# Editing a minibinder against an Amycolatopsis methanolica hydrolase

The target was an alpha/beta superfamily hydrolase from Amycolatopsis methanolica, and the sequence used may represent a single domain of it.

Target sequence: MRLTLDGTPIDYQERGDGPPLLLLPGGAGHADIFDGLAAHLADHYRVAAMSSRLVSARQNGDQHPRVYAEDALGLIDALFDEPPAVFGFSAGAITTLDLLARHPERVRLAVVHEPPVAWTKRRG

The site centred on a target strand running from Leu109 to Glu114. Around it lay Phe87 and Phe89 on another strand, a helix carrying Leu37, His40 and Leu41, and a patch formed by Leu100, Pro104 and Val107.

Starting minibinder, 68 residues: MRLTASKTENGNTVIIVESDSPFELETSEGPLAKLLINIPKKGKERYGDNPTKEERYKVVEEEVKKYN

The predicted pose of the binder on its target:
Amino acid sequence: MRLTLDGTPIDYQERGDGPPLLLLPGGAGHADIFDGLAAHLADHYRVAAMSSRLVSARQNGDQHPRVYAEDALGLIDALFDEPPAVFGFSAGAITTLDLLARHPERVRLAVVHEPPVAWTKRRG
Amino acid sequence: MRLTASKTENGNTVIIVESDSPFELETSEGPLAKLLINIPKKGKERYGDNPTKEERYKVVEEEVKKYN
Repeated sequence: MRLTLDGTPIDYQERGDGPPLLLLPGGAGHADIFDGLAAHLADHYRVAAMSSRLVSARQNGDQHPRVYAEDALGLIDALFDEPPAVFGFSAGAITTLDLLARHPERVRLAVVHEPPVAWTKRRG
Repeated sequence: MRLTASKTENGNTVIIVESDSPFELETSEGPLAKLLINIPKKGKERYGDNPTKEERYKVVEEEVKKYN
């Protein structure tokens, strides 16, 4: 599946029915890392797994989490009528946290997995 | 695996998952899949279809404790 967001193609996979769940990939940017997880959750969620613009649009340069978070927001707006749960893996965890910080009302629940070492755990 | 339930300044719930292995992305038997399935189920059972942010956090905190 593919949407165009502000002139940028964004690939995604969608399956299942139920409350919305968005899955955000790691640094390689491919949504297929979630094939197993999405298959299991499809009985409980309407699951969207996003590929990053690095993969779908072959873009260089701006890899700031804000850019990926805006892509995720555009996909949420196009696919869902309510705020999804969002799961971010690795680089996708940073994207998820940026989305949550800047658009808290657009995320029902955030789950972040194996975030980059620089912020994997905050000390007191 | 370690799981932490947290809140943002705006009251949003964040679950932090720390794992030595990415195999949780491939399995239906791991804590990640079970948490994602059980949280909305428990929320509906306890608080109905529209739990508040506080009620949602309480459900998440309880479910996360099962894995720590």

The binder's second strand paired with the target strand through backbone hydrogen bonds from binder Thr13, Ile15 and Val17. Its first helix lay against the target helix and the phenylalanines, while its second helix reached target Arg108. Each candidate was made from the best design so far, called the reference, and compared with it. All structures and all changes in binding were computed, and none was checked by experiment.

## Candidate 1: I16V

I16V left predicted binding about the same. Binder Ile16, on the second strand, rested against target Val112, and valine kept that contact. Both side chains are beta-branched and suit a strand, so the extra carbon of isoleucine apparently added little. The starting design remained the reference.

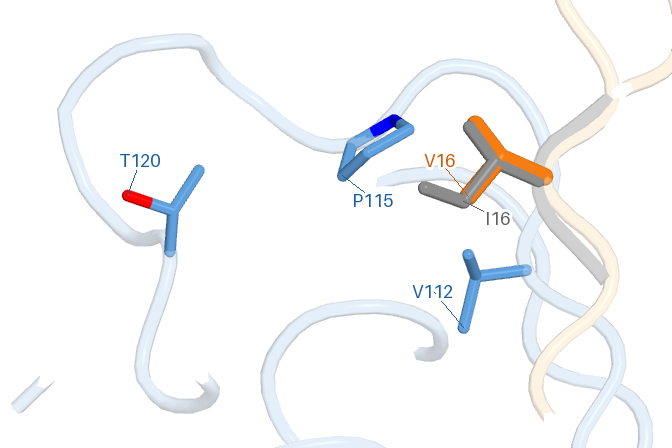
The I16V edit, with the old side chain in gray, the new one in orange, and target Val112, Pro115 and Thr120 in blue. Throughout, dashed lines are the polar contacts of just the one model drawn; the description keeps to bonds found in a majority of the models.

## Candidate 2: N12I

With N12I, the modelled interaction got stronger. Binder Asn12, on the second strand, had touched target Leu100 and formed hydrogen bonds to the backbone of Pro104 and Val107. Isoleucine gave up those bonds and made nonpolar contact with all three target residues.

A polar group has to shed water before it can bond across an interface, so its net contribution can be small. Covering this leucine, proline and valine patch with a hydrocarbon side chain was probably worth more. N12I was carried forward in the new reference.

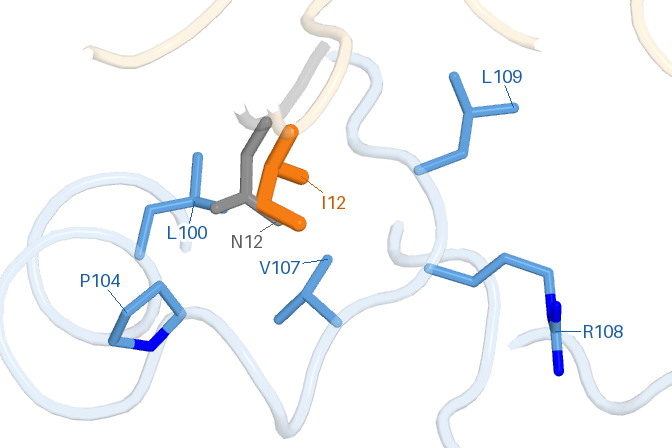
The N12I edit beside target Leu100, Pro104, Val107, Arg108 and Leu109.

## Candidate 3: R56Y

R56Y came out behind in the prediction. Binder Arg56, on the second helix, lay against target Arg108, bringing positive charges close together. Tyrosine removed that pairing and contacted target Leu109 instead.

Relieving a repulsion would ordinarily be expected to help, so the contacts did not readily explain this result. Arginines can stack despite their charge, and the original contact may have been useful. Arg56 was kept.

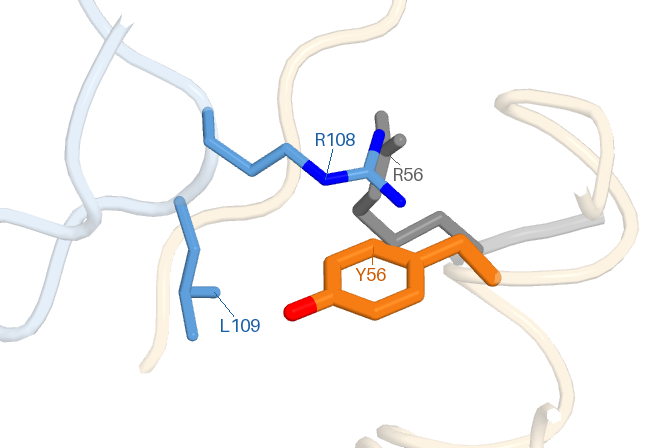
The R56Y edit with target Arg108 and Leu109.

## Candidate 4: L32A

The calculation strongly disfavored L32A. In the reference, binder Leu32 projected from the first helix onto target Phe87. With alanine there, the binder could not be placed reliably on the target, so no new contacts could be read. Alanine suits a helix well, which made lost hydrophobic coverage of the aromatic ring the likelier cause. The edit was dropped.

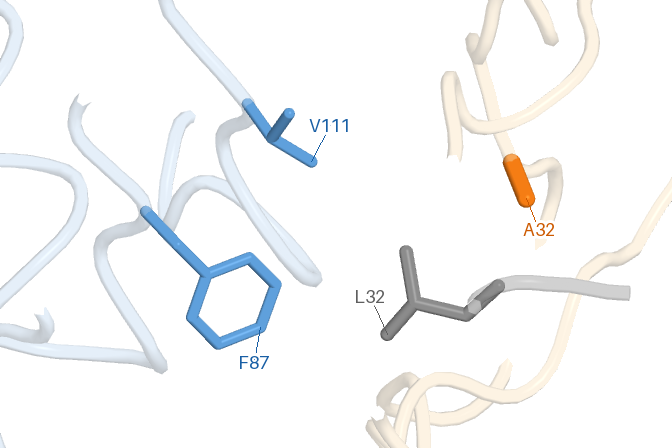
The L32A variant laid onto the earlier design's pose, with target Phe87 and Val111.

## Candidate 5: S19L

S19L made no appreciable difference to the modelled interaction. Binder Ser19, in the loop after the second strand, only grazed target His113 and Glu114, whereas leucine settled against Phe89 and His113.

Elsewhere, binder Val17 exchanged target His113 for Val111, binder Ile12 lost target Val107, and binder Val14 lost target Ala110. The gain in the loop may have been offset by these losses along the strand. The reference was unchanged.

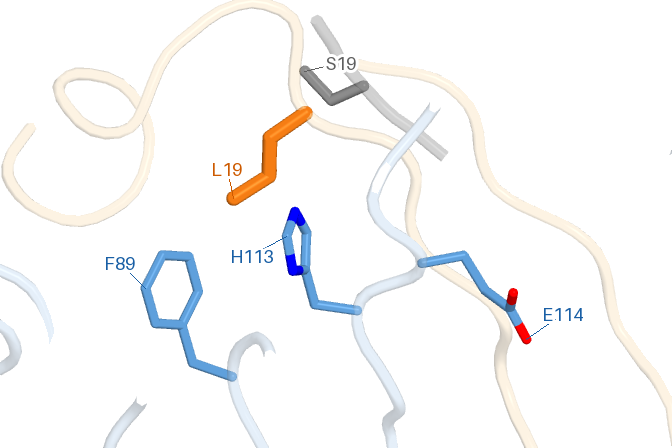
The S19L edit near target Phe89, His113 and Glu114.

## Candidate 6: A33P

A33P was predicted to weaken binding greatly. Binder Ala33, in the first helix, had only marginal contact with target Leu37 and Leu41, and the proline variant gave no dependable model of the complex. Proline lacks the backbone amide hydrogen that a helix uses for its internal bonds. It plausibly distorted the segment that presented binder Leu32 and Leu36 to the target. Ala33 stayed.

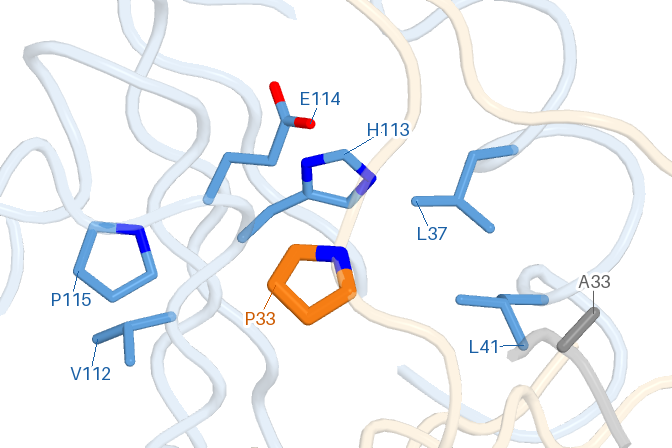
The A33P variant placed on the earlier design's pose, with target residues including Leu37, Leu41 and His113.

## Candidate 7: L36V

The L36V candidate was predicted to bind far worse. Binder Leu36, on the first helix, sat against target Leu41, with a backbone hydrogen bond to target Tyr45. After the edit, the binder's position on the target was uncertain. Valine is still hydrophobic, but it is shorter and its branching next to the backbone is less comfortable in a helix. Either property could have mattered, and the edit was set aside.

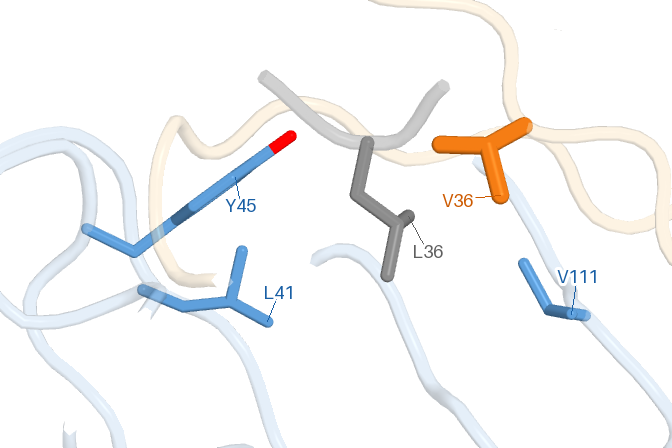
The L36V variant overlaid on the earlier design's pose, with target Leu41, Tyr45 and Val111.

## Candidate 8: A33Y

A33Y fell far behind the reference in the prediction. The methyl group of binder Ala33 had just reached target Leu37 and Leu41, and with tyrosine no trustworthy bound arrangement emerged. Light contact does not necessarily mean spare room, and a large ring may not have fitted between the binder and target helices. Together with A33P, this suggested a need for a small, helix-compatible residue. Alanine was retained.

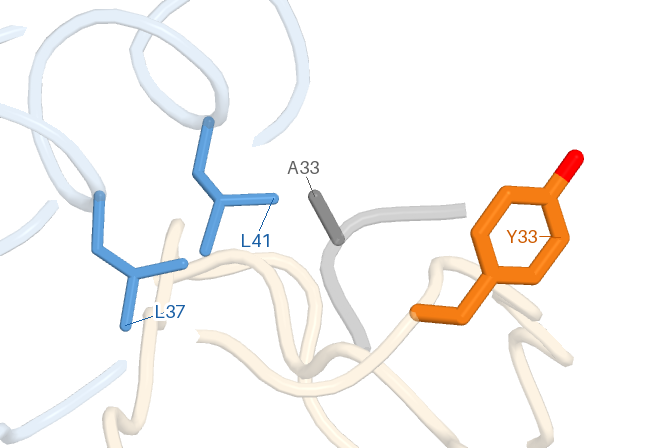
The A33Y variant laid onto the earlier design's pose, beside target Leu37 and Leu41.

## Candidate 9: V17G

The modelled interaction got much weaker with V17G. Binder Val17, on the second strand, formed backbone hydrogen bonds with target Val112 and Glu114 and leaned on His113. Glycine preserved the bonds but lost the His113 contact.

Binder Ser19 gained a backbone hydrogen bond to target Glu114, and binder Leu25 and Leu32 reached target Ile33 and His113, respectively, but these additions did not compensate. Valine probably supplied both packing and a strand stiffness that glycine lacks. The reference stood.

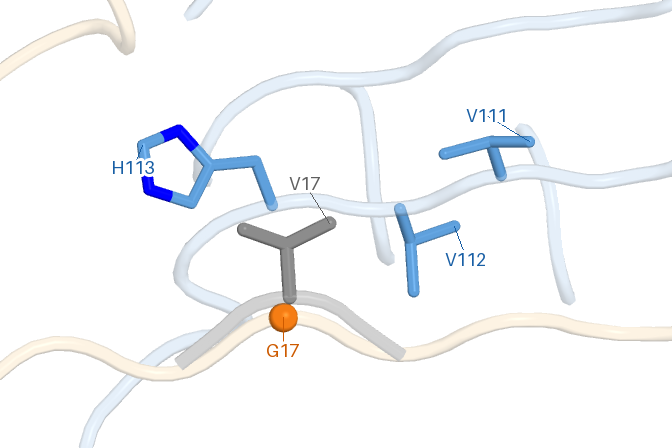
The V17G edit with target Val111, Val112 and His113.

## Candidate 10: T13L

T13L was heavily disfavored by the calculation. Binder Thr13, on the second strand, touched target Leu109 and paired with the backbone of Ala110. Leucine kept the pairing but, despite its greater size, lost the Leu109 contact. Binder Thr8 also came away from target Leu100.

The compact, beta-branched shape of threonine seemed to matter more here than added hydrophobicity. Thr13 was kept.

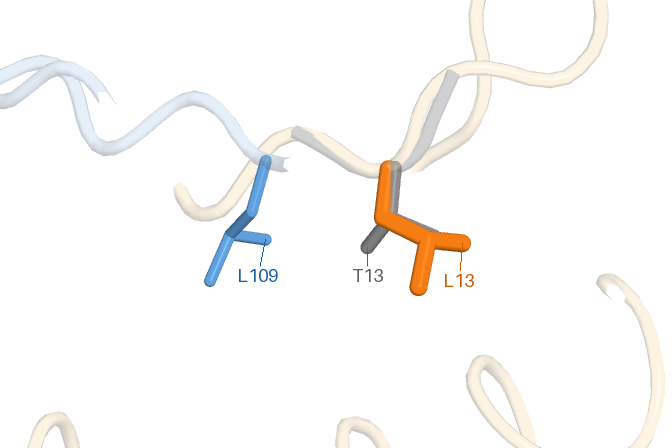
The T13L edit next to target Leu109.

## Candidate 11: I12K

Predicted binding weakened sharply with I12K. Binder Ile12 had covered target Leu100, Pro104 and Val107. Lysine still lay against Leu100 and Pro104 and formed hydrogen bonds to the backbone of Pro104 and Val107, but the nonpolar contact with Val107 disappeared. Binder Ser19 also gained a hydrogen bond to target His113.

Asparagine and lysine thus both bonded to this stretch of backbone, and both trailed isoleucine. Lysine may have paid a further price for bringing a charge into a nonpolar patch. Ile12 remained in the reference.

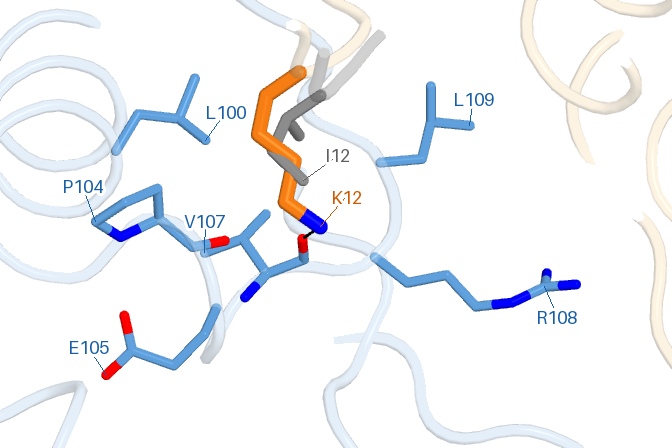
The I12K edit among target Leu100, Pro104, Glu105, Val107, Arg108 and Leu109.

## Candidate 12: E24N

E24N came out ahead in the prediction. Binder Glu24, in the loop just before the first helix, had only brushed target His113, and asparagine made no consistent contact with the target. The other changes appeared along the helix. Binder Glu29 gained contact with target Gly36 and Leu37, and binder Ala33 met target His40, which binder Ser28 no longer touched.

The effect therefore looked indirect. Removing a charge or altering the loop's preferred shape may have reseated the helix, although the contacts did not establish a cause. The edit was carried forward, making N12I/E24N the reference.

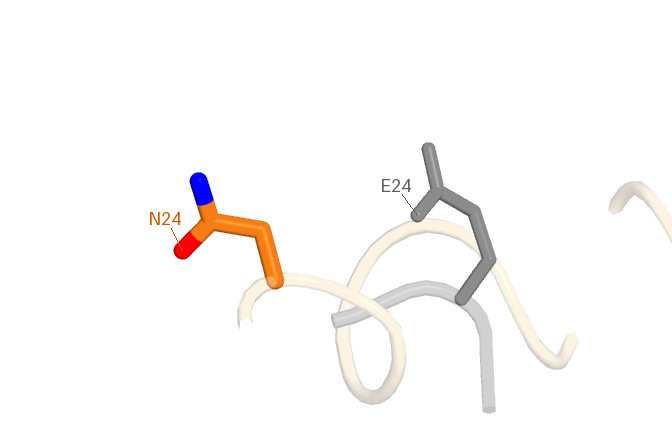
The E24N edit, with the old binder laid onto the new pose and no target residue close enough to be drawn.

## Candidate 13: I15G

The I15G candidate was predicted to bind much worse. Binder Ile15, in the middle of the second strand, contacted target Leu109 and Val111 and formed backbone hydrogen bonds with Ala110 and Val112. Glycine retained only a glancing contact with Val112, and the binder shifted.

Binder Ile12 left target Leu100 and Pro104 for Leu109, both it and binder Val14 paired with the backbone of target Ala110, and binder Thr8 lost target Leu100. The Ile15 side chain appeared to hold the paired strands in register. The edit was discarded.

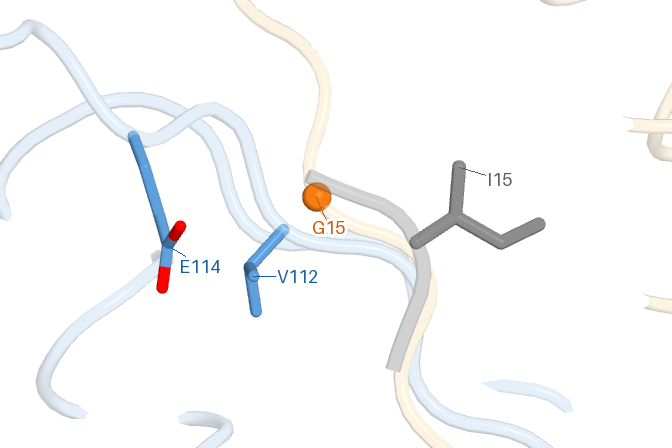
The I15G edit, with the old binder laid onto the new pose, near target Val112 and Glu114.

## Candidate 14: I16V

On the N12I/E24N reference, I16V again came out about level in the prediction. Either side chain at binder position 16 touched target Val112, as in the starting design. The agreement across both backgrounds suggested that this strand position accepted either branched residue. Ile16 stayed.

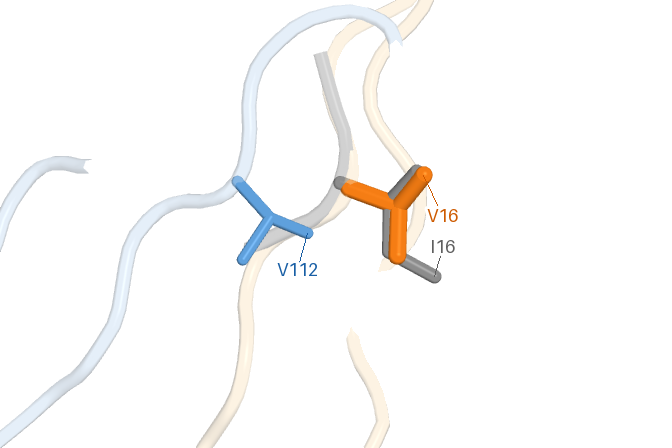
The I16V edit against target Val112.

## Candidate 15: L32S

L32S made the modelled interaction far weaker. Binder Leu32 had rested on target Phe87, and the serine variant had no reliably predicted placement. Serine is short, polar and less suited to a helix. Since alanine had also fared badly, the simplest shared explanation was the loss of a large nonpolar side chain against the ring. The reference kept Leu32.

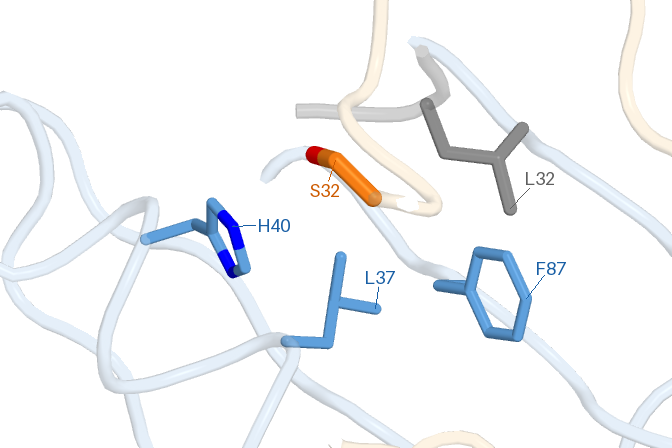
The L32S variant superimposed on the earlier design's pose, with target Leu37, His40 and Phe87.

## Candidate 16: L36Y

The calculation disfavored L36Y by a wide margin. In this reference, binder Leu36 contacted target Leu41 and Tyr45, with a backbone hydrogen bond to the latter. Tyrosine kept these, reached target Leu21, Ala85, Phe87 and Val111, and formed hydrogen bonds to the backbone of Val86 and Val111. Binder Phe23 gained target Phe89, while binder Glu29 lost target Leu37.

The richer contacts did not explain the outcome. Burying a bulky ring and its hydroxyl may have cost more in crowding and lost hydration than it returned. With valine also disfavored, leucine seemed the closest fit in size and shape, and it was retained.

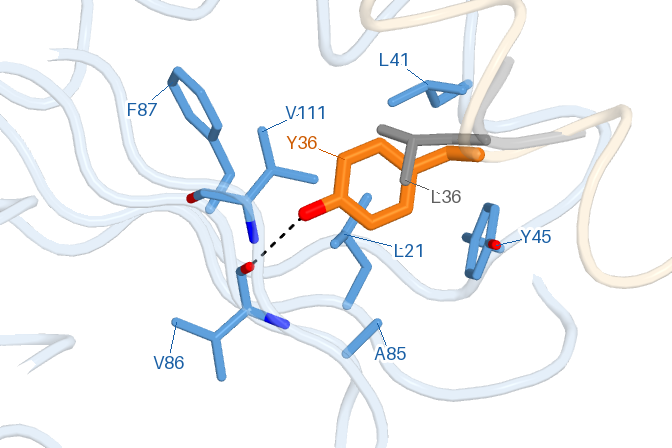
The L36Y edit among target Leu21, Leu41, Tyr45, Ala85, Val86, Phe87 and Val111.

## Candidate 17: E29T

E29T was predicted neither to strengthen nor to weaken binding appreciably. Binder Glu29, on the first helix, lay against target Gly36 and Leu37. Threonine maintained both contacts and added target His40. The negative charge therefore seemed dispensable, and the extra contact brought no evident benefit. The edit was not carried forward.

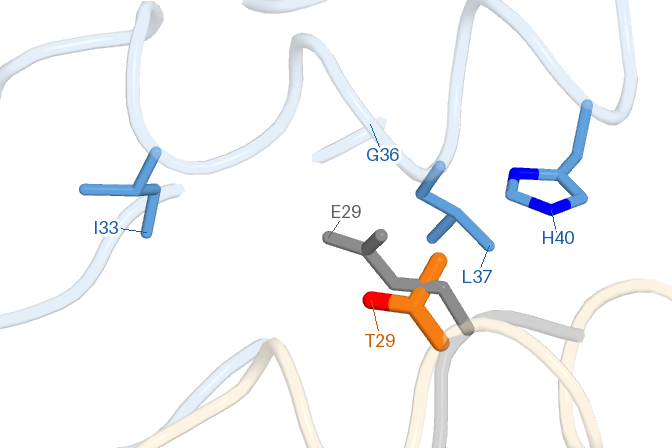
The E29T edit beside target Ile33, Gly36, Leu37 and His40.

## The final design

The best design overall was N12I/E24N. It was predicted to bind far better than the starting design, and its interface was modelled with confidence.

Final sequence: MRLTASKTENGITVIIVESDSPFNLETSEGPLAKLLINIPKKGKERYGDNPTKEERYKVVEEEVKKYN

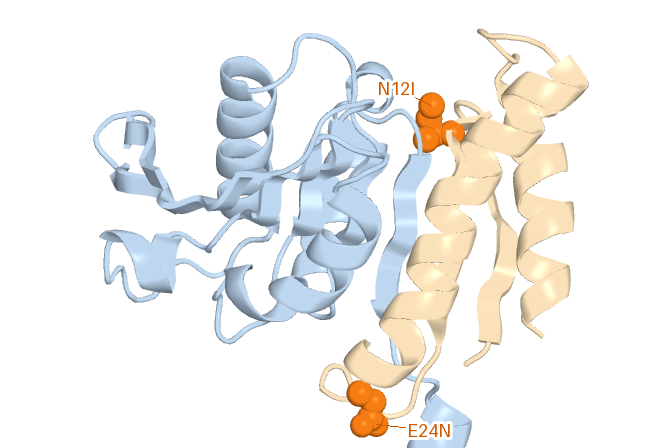
The whole final complex, with the target in pale blue, the binder in pale orange, and the side chains changed by N12I/E24N as orange spheres.

## What the predictions favored for this target

The predictions favored a binder strand paired with the target backbone from Ala110 to Glu114 and supported by beta-branched side chains at binder Thr13, Ile15 and Val17. Glycine at 15 or 17 and leucine at 13 were substitutions to avoid, even where backbone pairing survived. At binder position 12, nonpolar isoleucine over target Leu100, Pro104 and Val107 was preferred to hydrogen-bonding asparagine or lysine.

On the binder's first helix, the calculation favored leucine at 32 against target Phe87, leucine at 36 against target Leu41 and Tyr45, and a small alanine at 33 facing target His40 and Leu41. Short residues at 32, proline or tyrosine at 33, and valine or tyrosine at 36 all carried large predicted penalties.

Around this core, asparagine was favored over glutamate at binder position 24, probably indirectly, and arginine over tyrosine at 56 despite the nearby like charge. Binder positions 16, 19 and 29 tolerated the edits tried without a predicted gain. Overall, the predictions favored well-fitted, largely nonpolar side chains on an intact strand and helix, and added contacts or hydrogen bonds alone were a poor guide to improvement.